# Designing a minibinder for a PemK family protein, mutation by mutation

The target is a PemK family protein from Cyanophyceae; many of its relatives are toxins that cut RNA. The binder is a three-helix minibinder.

Target sequence: MKLKKGNIVLAEFPFTDLSQKKLRPALVLWASSTIDEITICFISSQNVTSLSLDEFALNASDPEFYSTGLRVSSKVRVTRIVTLEQRLIVRRLGELGNF

Starting binder sequence: QDEEDEEELEEAIKLYKSDMKIIRAEAIKLLKKFRKKEKNGKSYLEFYIEIIEYLSKEFLKARKSFGGNREAFRRADRVFLEELEEEEEEEDEQ

Folding the sequences together gives this model.
Amino acid sequence: MKLKKGNIVLAEFPFTDLSQKKLRPALVLWASSTIDEITICFISSQNVTSLSLDEFALNASDPEFYSTGLRVSSKVRVTRIVTLEQRLIVRRLGELGNF
Amino acid sequence: QDEEDEEELEEAIKLYKSDMKIIRAEAIKLLKKFRKKEKNGKSYLEFYIEIIEYLSKEFLKARKSFGGNREAFRRADRVFLEELEEEEEEEDEQ
């Protein structure tokens, strides 16, 4: 699976406890072509009508929403940035923009 | 030697967290600017592109400061991720 910034993905977060897996949607900020690293920021479907200063909404009514692969209105938490191994990306859901 | 290595690692973690705080502050300013402009009849696509490009560019600068020291970077990022997971759980409990 070839990933790039702007992709919307479903990612696992099993850093310290492999017996528990959390699948979360995320926005790709950067994917390395040379090492097994991908940098994402989190997407949440909770409290989407109450945005913090570091969040922007992806509303189901927005024209760009269809391409994201998200099923419900969500928010992108732009400062919640983490870097994962690319093998933890389970699926590409869609994209936000074309880079 | 081990104490010196750990002290250097903790300093790198501090610098990374400082860089990430700056990136967060600038992202907040950018989001405020775009919220003021969103009523001009334009698609949000240009806004999404601009915020993604900004975050990608600035994060790469912070990442490059670790260079090939992947262990230092992974530790700094893990500390940040653990703080993020803690915040996520608090929000989910509302």

Every structure and every outcome in this talk was computed by a structure prediction model; nothing was measured.

In the starting model, binder helix 1 lay along the target loop around L53 and D54 and the strand start at E55 and F56. Helix 2 crossed a greasy patch that included the target's L27, L29, F56, L58 and F99, with K5 at its edge. Helix 3 ran past T83 and V82 towards the target's arginines R24, R77 and R80. The target's E37 sat near binder arginines R63 and R70. Each mutant was compared with the running best, which at first was the starting design.

## 1. E82Q

On helix 3, E82Q replaced a negative side chain with a neutral one of similar size. The predicted effect was neutral, and the starting design remained the running best. E82 had only grazed the target's T16, and Q82 made no lasting contact at all. With so little at stake there, a small change is probably what one should expect.

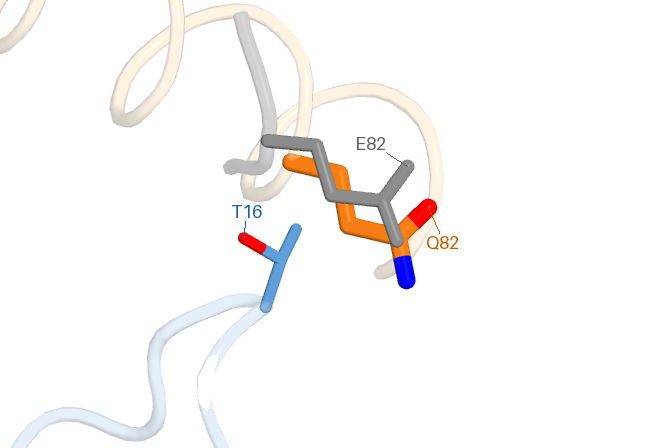
E82Q in close-up, with the old side chain in gray, the new one in orange and the target's T16 in blue. In every panel, a dashed line is a polar contact in that particular model; the text counts only contacts that most of the models share.

## 2. I52A

I52A cut a side chain in the middle of helix 2 down to a single methyl group. Predicted binding was far weaker, so the mutation was dropped. I52 had been nestled against the target's L27 and F99, whereas A52 only brushed L29. The whole pose also shifted, and the binder's Y48 lost its contacts with L58 and E64. Alanine was probably too small to fill this greasy pocket.

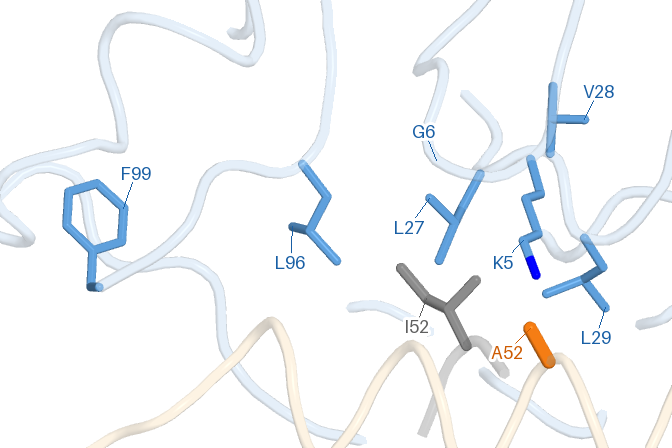
I52A in close-up, with the target's K5, G6, L27, V28, L29, L96 and F99.

## 3. I51Y + E87Q

This mutant joined I51Y on helix 2 to E87Q on helix 3. It underperformed the running best in silico by a wide margin, and the starting design stayed in place. I51 had lightly touched the target's F56 and V78, and Y51 held on to neither. Q87 lost the salt bridge that E87 had made with the target's R80, as a neutral side chain must. The pose moved as well, and the two mutations can't be judged separately.

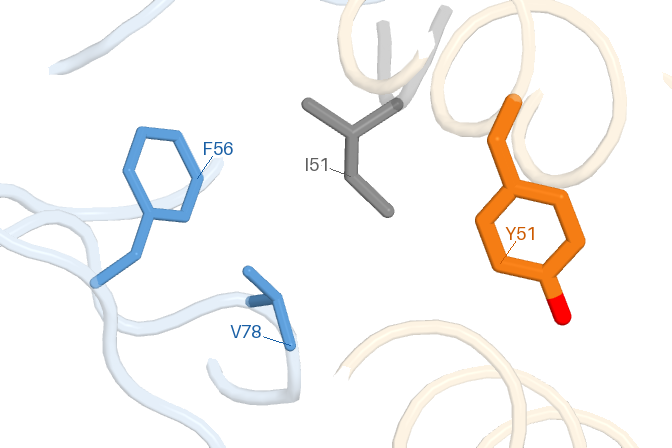
I51Y in close-up, with the target's F56 and V78.

## 4. K32E + L45F

K32E reversed a charge on helix 1, and L45F put an aromatic ring at the start of helix 2. Together they were predicted to be deleterious, and neither was kept. F45 actually gained contacts, reaching the target's D62 and L96 as well as E64. E32, however, kept only a faint touch on L53, which K32 had covered. One possible reason is that a negative charge suits this spot poorly, with the target's acidic D54 and E55 close by.

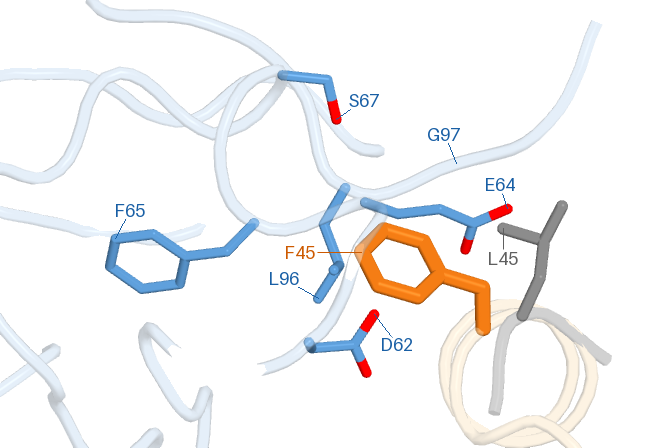
L45F in close-up, with the target's D62, E64, F65, S67, L96 and G97.

## 5. L55Q + L60Y

Both mutations fell on helix 2: L55Q brought in a polar side chain, L60Y a larger aromatic one. Predicted binding was weaker, and the starting design stood. L55 had sat against the target's L29 and V78; Q55 swapped that for an H-bond to the backbone of V78. Y60 still rested on W30, just as L60 had. The loss may reflect a polar group in a greasy spot, though the pairing leaves L60Y under suspicion too.

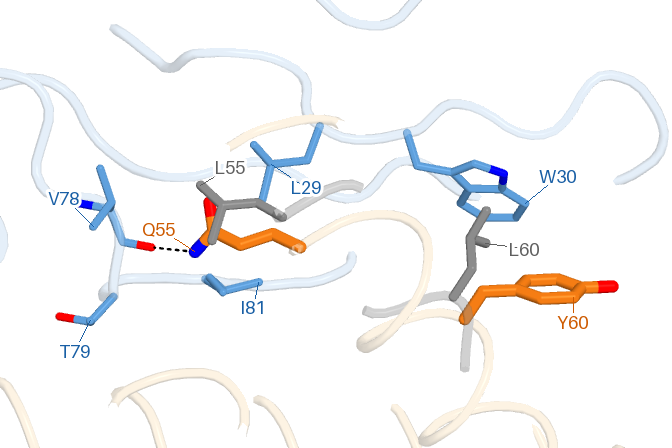
L55Q and L60Y in close-up, with the target's L29, W30, V78, T79 and I81.

## 6. S43T + Y48H

S43T altered the loop before helix 2, and Y48H replaced one aromatic ring with a smaller one on the helix itself. The pair was predicted to be roughly neutral, so nothing was carried forward. T43 lost the H-bond that S43 had made to the target's E64. H48 stayed against F56 and L96 but let go of L58 and E64. Perhaps the ring that remained on F56 softened the cost.

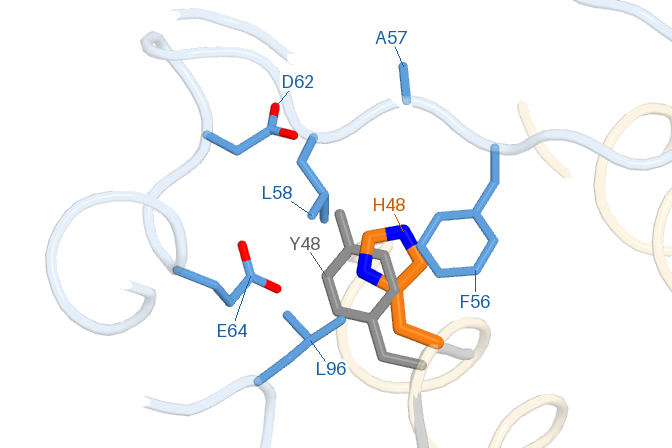
Y48H in close-up, with the target's F56, A57, L58, D62, E64 and L96.

## 7. L31D

L31D placed a negative charge on helix 1 where there had been a greasy side chain. The predicted effect was strongly negative, and the starting design held its place. L31 had been pressed against the target's D54, E55 and F56, while D31 only skimmed E55 and F56. The likely reason is simple: aspartate gives F56 no greasy surface, and its charge is the same as that of D54 and E55.

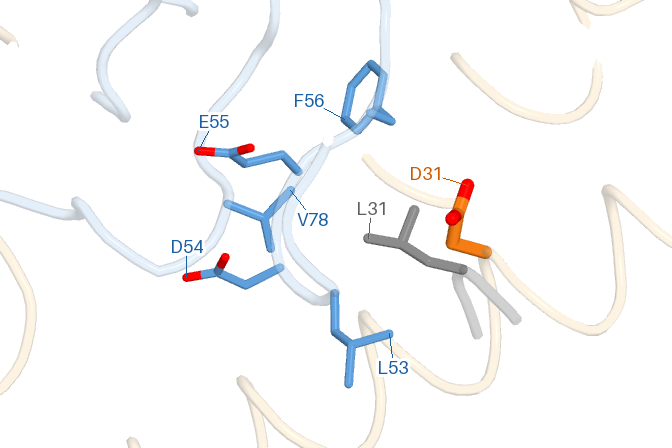
L31D in close-up, with the target's L53, D54, E55, F56 and V78.

## 8. I49F

I49F enlarged a greasy side chain on helix 2. The mutant was predicted to bind less well than the running best, which didn't change. On its own account F49 looked productive, since it kept the target's F99 and added L96 and G97. Its neighbors paid, though: F47 lost F56, Y48 lost E64, and E53 lost F99. The bulkier ring may have crowded them, a reminder that more contact at one position isn't always a gain.

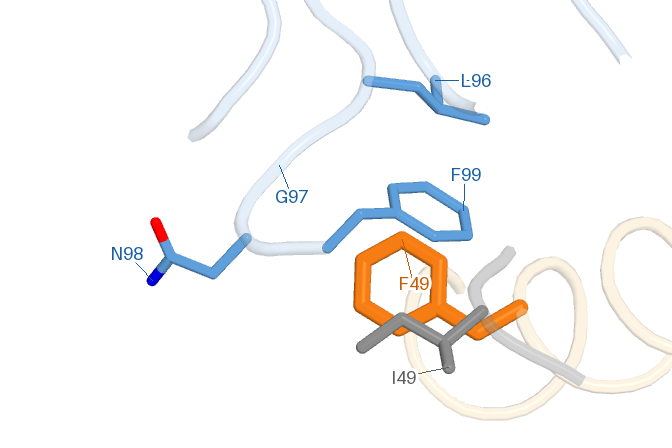
I49F in close-up, with the target's L96, G97, N98 and F99.

## 9. E88Q

E88Q neutralized an acid on helix 3, among the target's arginines. In silico it performed about as well as the running best, and the starting design was kept. E88 had formed salt bridges with the target's R24 and R77. Q88 gave those up and made H-bonds to R77 and R80 instead. Those new polar contacts plausibly made up for the lost charge.

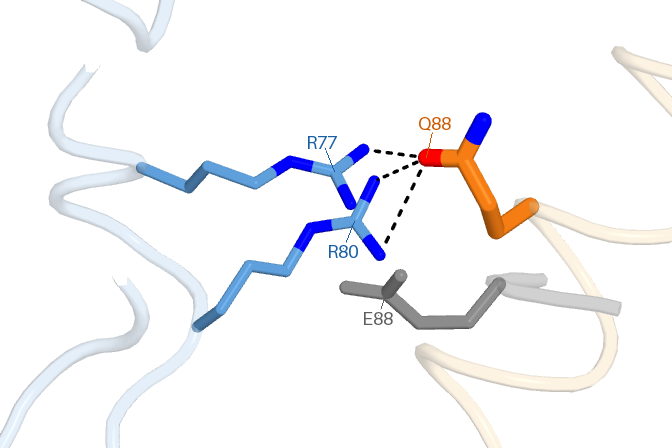
E88Q in close-up, with the old binder laid onto the new pose and the target's R77 and R80.

## 10. S56E + D77N

S56E introduced a negative charge on helix 2, and D77N removed one from helix 3. Predicted binding was far stronger, and this double mutant became the running best. S56 had made an H-bond to the backbone of the target's L29. E56 lay along K5, L29 and W30 instead and formed a salt bridge with K5, a natural match of opposite charges. N77 kept the H-bond to the backbone of T83 and added one to that of I81. Elsewhere, the binder's R74 picked up a salt bridge with E37. The two mutations came together, so the credit can't be divided.

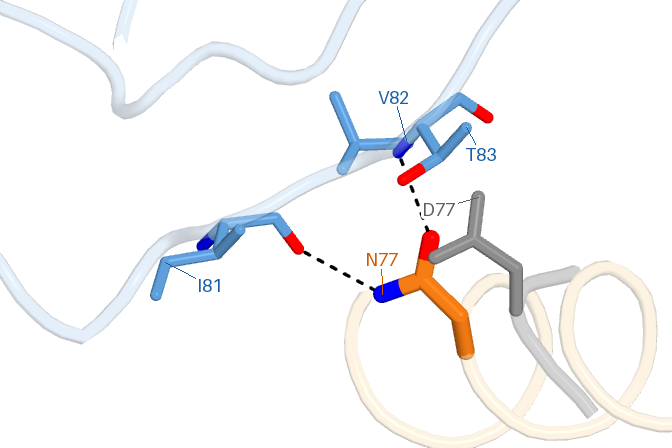
D77N in close-up, with the target's I81, V82 and T83.

## 11. R24Q + E53D

Now built on E56 and N77, the next mutant paired R24Q on helix 1 with E53D on helix 2. It was predicted to bind more weakly, and the running best stayed as it was. Q24 still touched the target's T79 but lost the salt bridge that the binder's R24 had made with D54. D53 kept its salt bridge with K5 but no longer reached F99. A neutral glutamine can't replace an arginine's charge opposite D54, which may be part of the story.

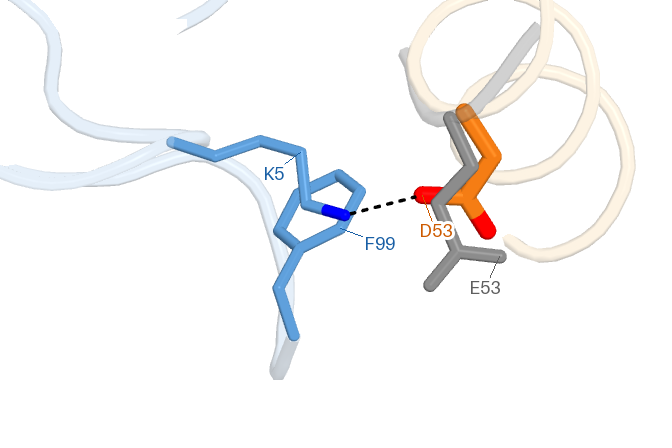
E53D in close-up, with the target's K5 and F99.

## 12. F47Q

F47Q exchanged an aromatic ring on helix 2 for a polar side chain. The predicted effect was negative, and the mutation went no further. F47 had rested on the target's F56, and Q47 found no dependable partner. Farther away, the binder's R24 lost its salt bridge with D54. Glutamine probably offers too little greasy surface to stand in for a ring beside F56.

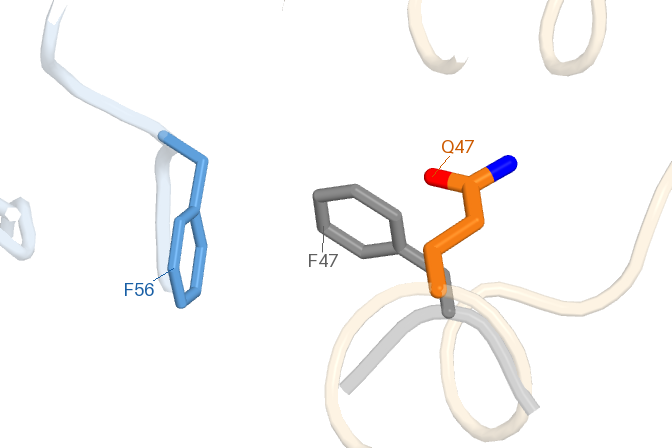
F47Q in close-up, with the target's F56.

## 13. I49L + E85S

I49L was a subtle change of shape on helix 2; E85S put a small polar side chain on helix 3. The combination underperformed in silico, leaving the running best untouched. L49 sat on the target's F99 just as I49 had. E85 had formed salt bridges with the target's R24 and R80, and S85 exchanged them for a contact with F13. Serine may simply be too small to offer much in return, but I49L can't be cleared of blame.

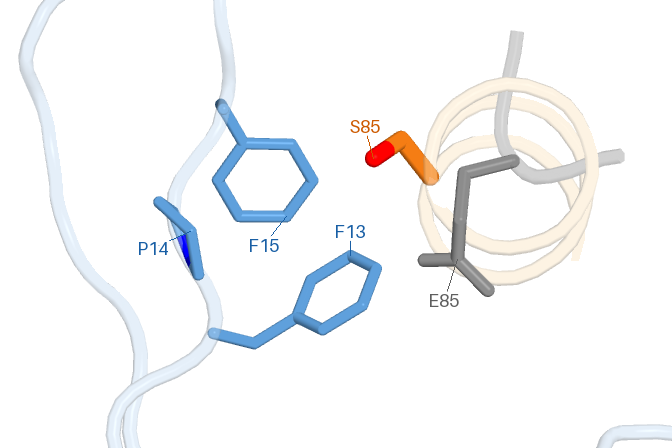
E85S in close-up, with the old binder laid onto the new pose and the target's F13, P14 and F15.

## 14. R63A + N77D

R63A removed a positive charge from helix 2, and N77D returned position 77 to its original aspartate. Predicted binding was much weaker, and both were rejected. A63 lost the salt bridge between R63 and the target's E37. D77 kept the H-bond to the backbone of T83 but not the one to I81. Losing a positive charge opposite E37 is a plausible cause, although the share due to N77D is unknown.

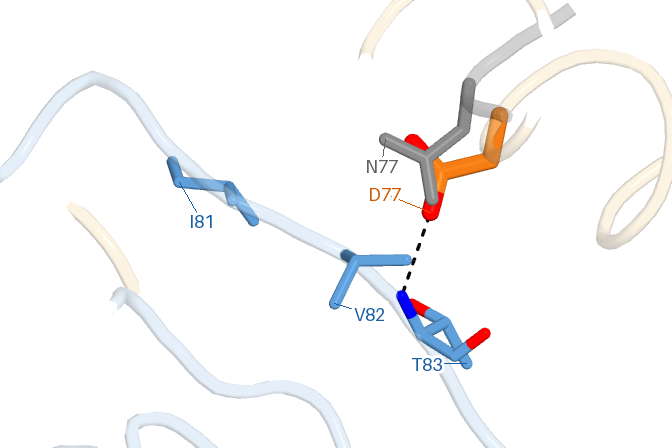
N77D in close-up, with the target's I81, V82 and T83.

## 15. R35F + E53D

R35F traded a charged side chain on helix 1 for a greasy one, and E53D appeared again on helix 2. The mutant was predicted to be worse than the running best, which carried on unchanged. R35 had made H-bonds to the backbone of the target's S52, L53 and E55; phenylalanine's side chain can't form such bonds, and F35 had no stable contact. D53 this time kept both K5 and F99. The pose shifted too, so the blame remains shared.

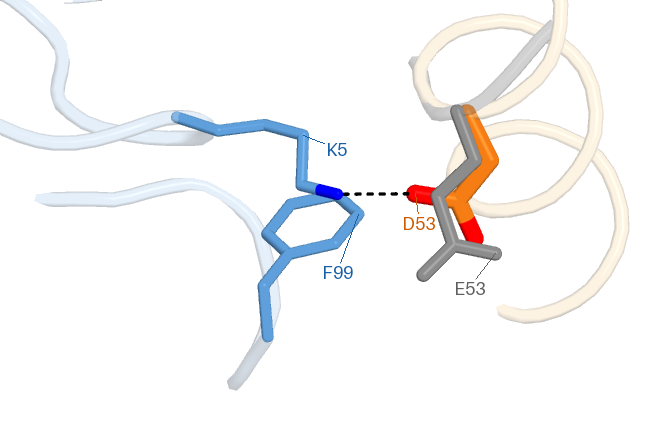
E53D in close-up, with the target's K5 and F99.

## 16. Y44L + R74Y

Y44L changed the loop before helix 2, while R74Y removed a positive charge from helix 3. Together they were predicted to be deleterious, and the running best kept its place. L44 settled against the target's D62, where Y44 had only skimmed D62, P63 and E64. Y74 stayed in touch with E37, but through an H-bond rather than a salt bridge, and it lost T83. Tyrosine's lack of charge may make it a poorer partner for E37.

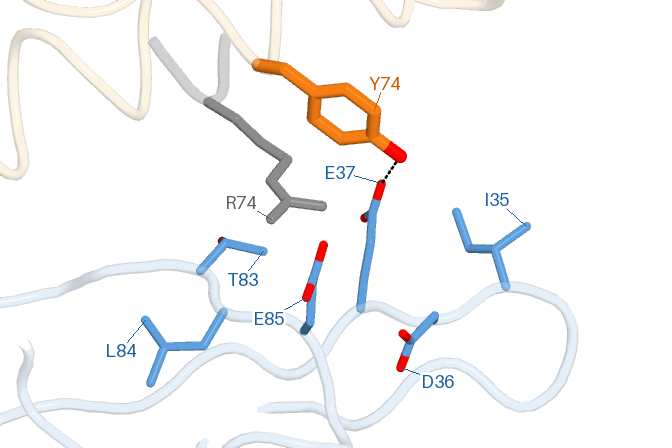
R74Y in close-up, with the target's I35, D36, E37, T83, L84 and E85.

## 17. R70K

R70K, at the start of helix 3, kept the positive charge but changed the side chain's shape. Even so, predicted binding was weaker, and arginine was retained. In the running best R70 lay against the target's I35, which K70 scarcely met. Since the charge was preserved, charge alone doesn't account for the result; the weaker contact with I35 may.

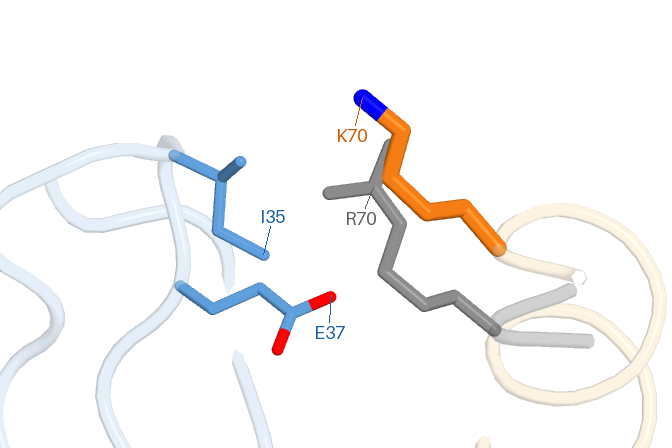
R70K in close-up, with the target's I35 and E37.

## 18. E85L

E85L replaced an acid on helix 3 with a greasy side chain. It outperformed the running best in silico and took its place. L85 gave up the salt bridges with the target's R24 and R80, and in exchange covered F13, P14, F15 and F42. The binder's E53 also lost its salt bridge with K5, and N77 its H-bond to the backbone of I81, yet the prediction still improved. The likely reason is that leucine suits this greasy cluster better than a charge does.

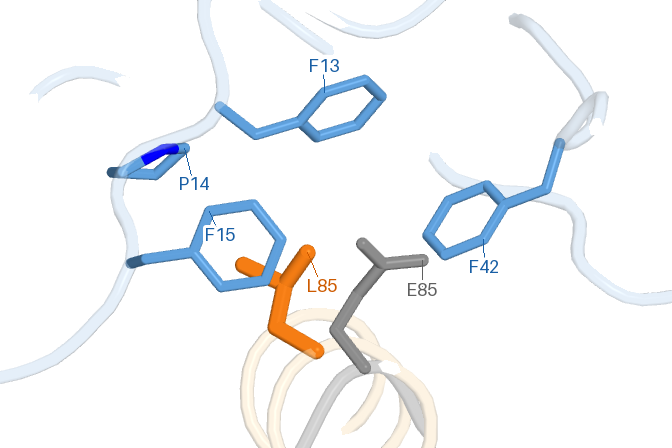
E85L in close-up, with the old binder laid onto the new pose and the target's F13, P14, F15 and F42.

## The finished design

The best design overall was this last one, which carries S56E, D77N and E85L. Its predicted binding was far stronger than the starting design's.

Final binder sequence: QDEEDEEELEEAIKLYKSDMKIIRAEAIKLLKKFRKKEKNGKSYLEFYIEIIEYLEKEFLKARKSFGGNREAFRRANRVFLEELLEEEEEEDEQ

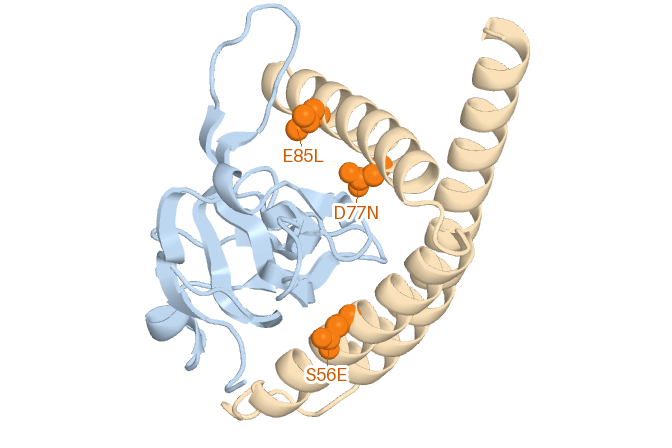
The whole final complex, with the target in pale blue, the binder in pale orange and the side chains that differ from the start as orange spheres.

## What this target wants from a binder

The predictions favor a greasy core on helices 1 and 2. L31 against the target's F56, I52 against L27 and F99, and F47 on F56 each weakened the modelled binding when replaced alone, by aspartate, alanine and glutamine respectively. Position 49 seems to want isoleucine: phenylalanine did worse alone, and leucine did worse alongside E85S. L55 probably belongs to this core too, though it was tested only together with L60Y.

Around that core, charges should be matched to the target. An acid at 56 can pair with K5, and arginine at 63 with E37; arginines at 24 and 35 suit D54 and the nearby backbone. All of these were tested in pairs, so that advice is tentative. At position 70, arginine was favored over lysine in a direct test.

On helix 3, position 85 favors a leucine that can cover F13, P14, F15 and F42, even at the cost of salt bridges. Asparagine at 77 came in with the large gain, but its own share is unknown. Positions 82 and 88 both tolerated glutamine.

What to avoid, on these predictions, is a polar or shrunken side chain in the greasy core, a negative charge facing D54 and E55, and extra bulk at 49 that unsettles its neighbors.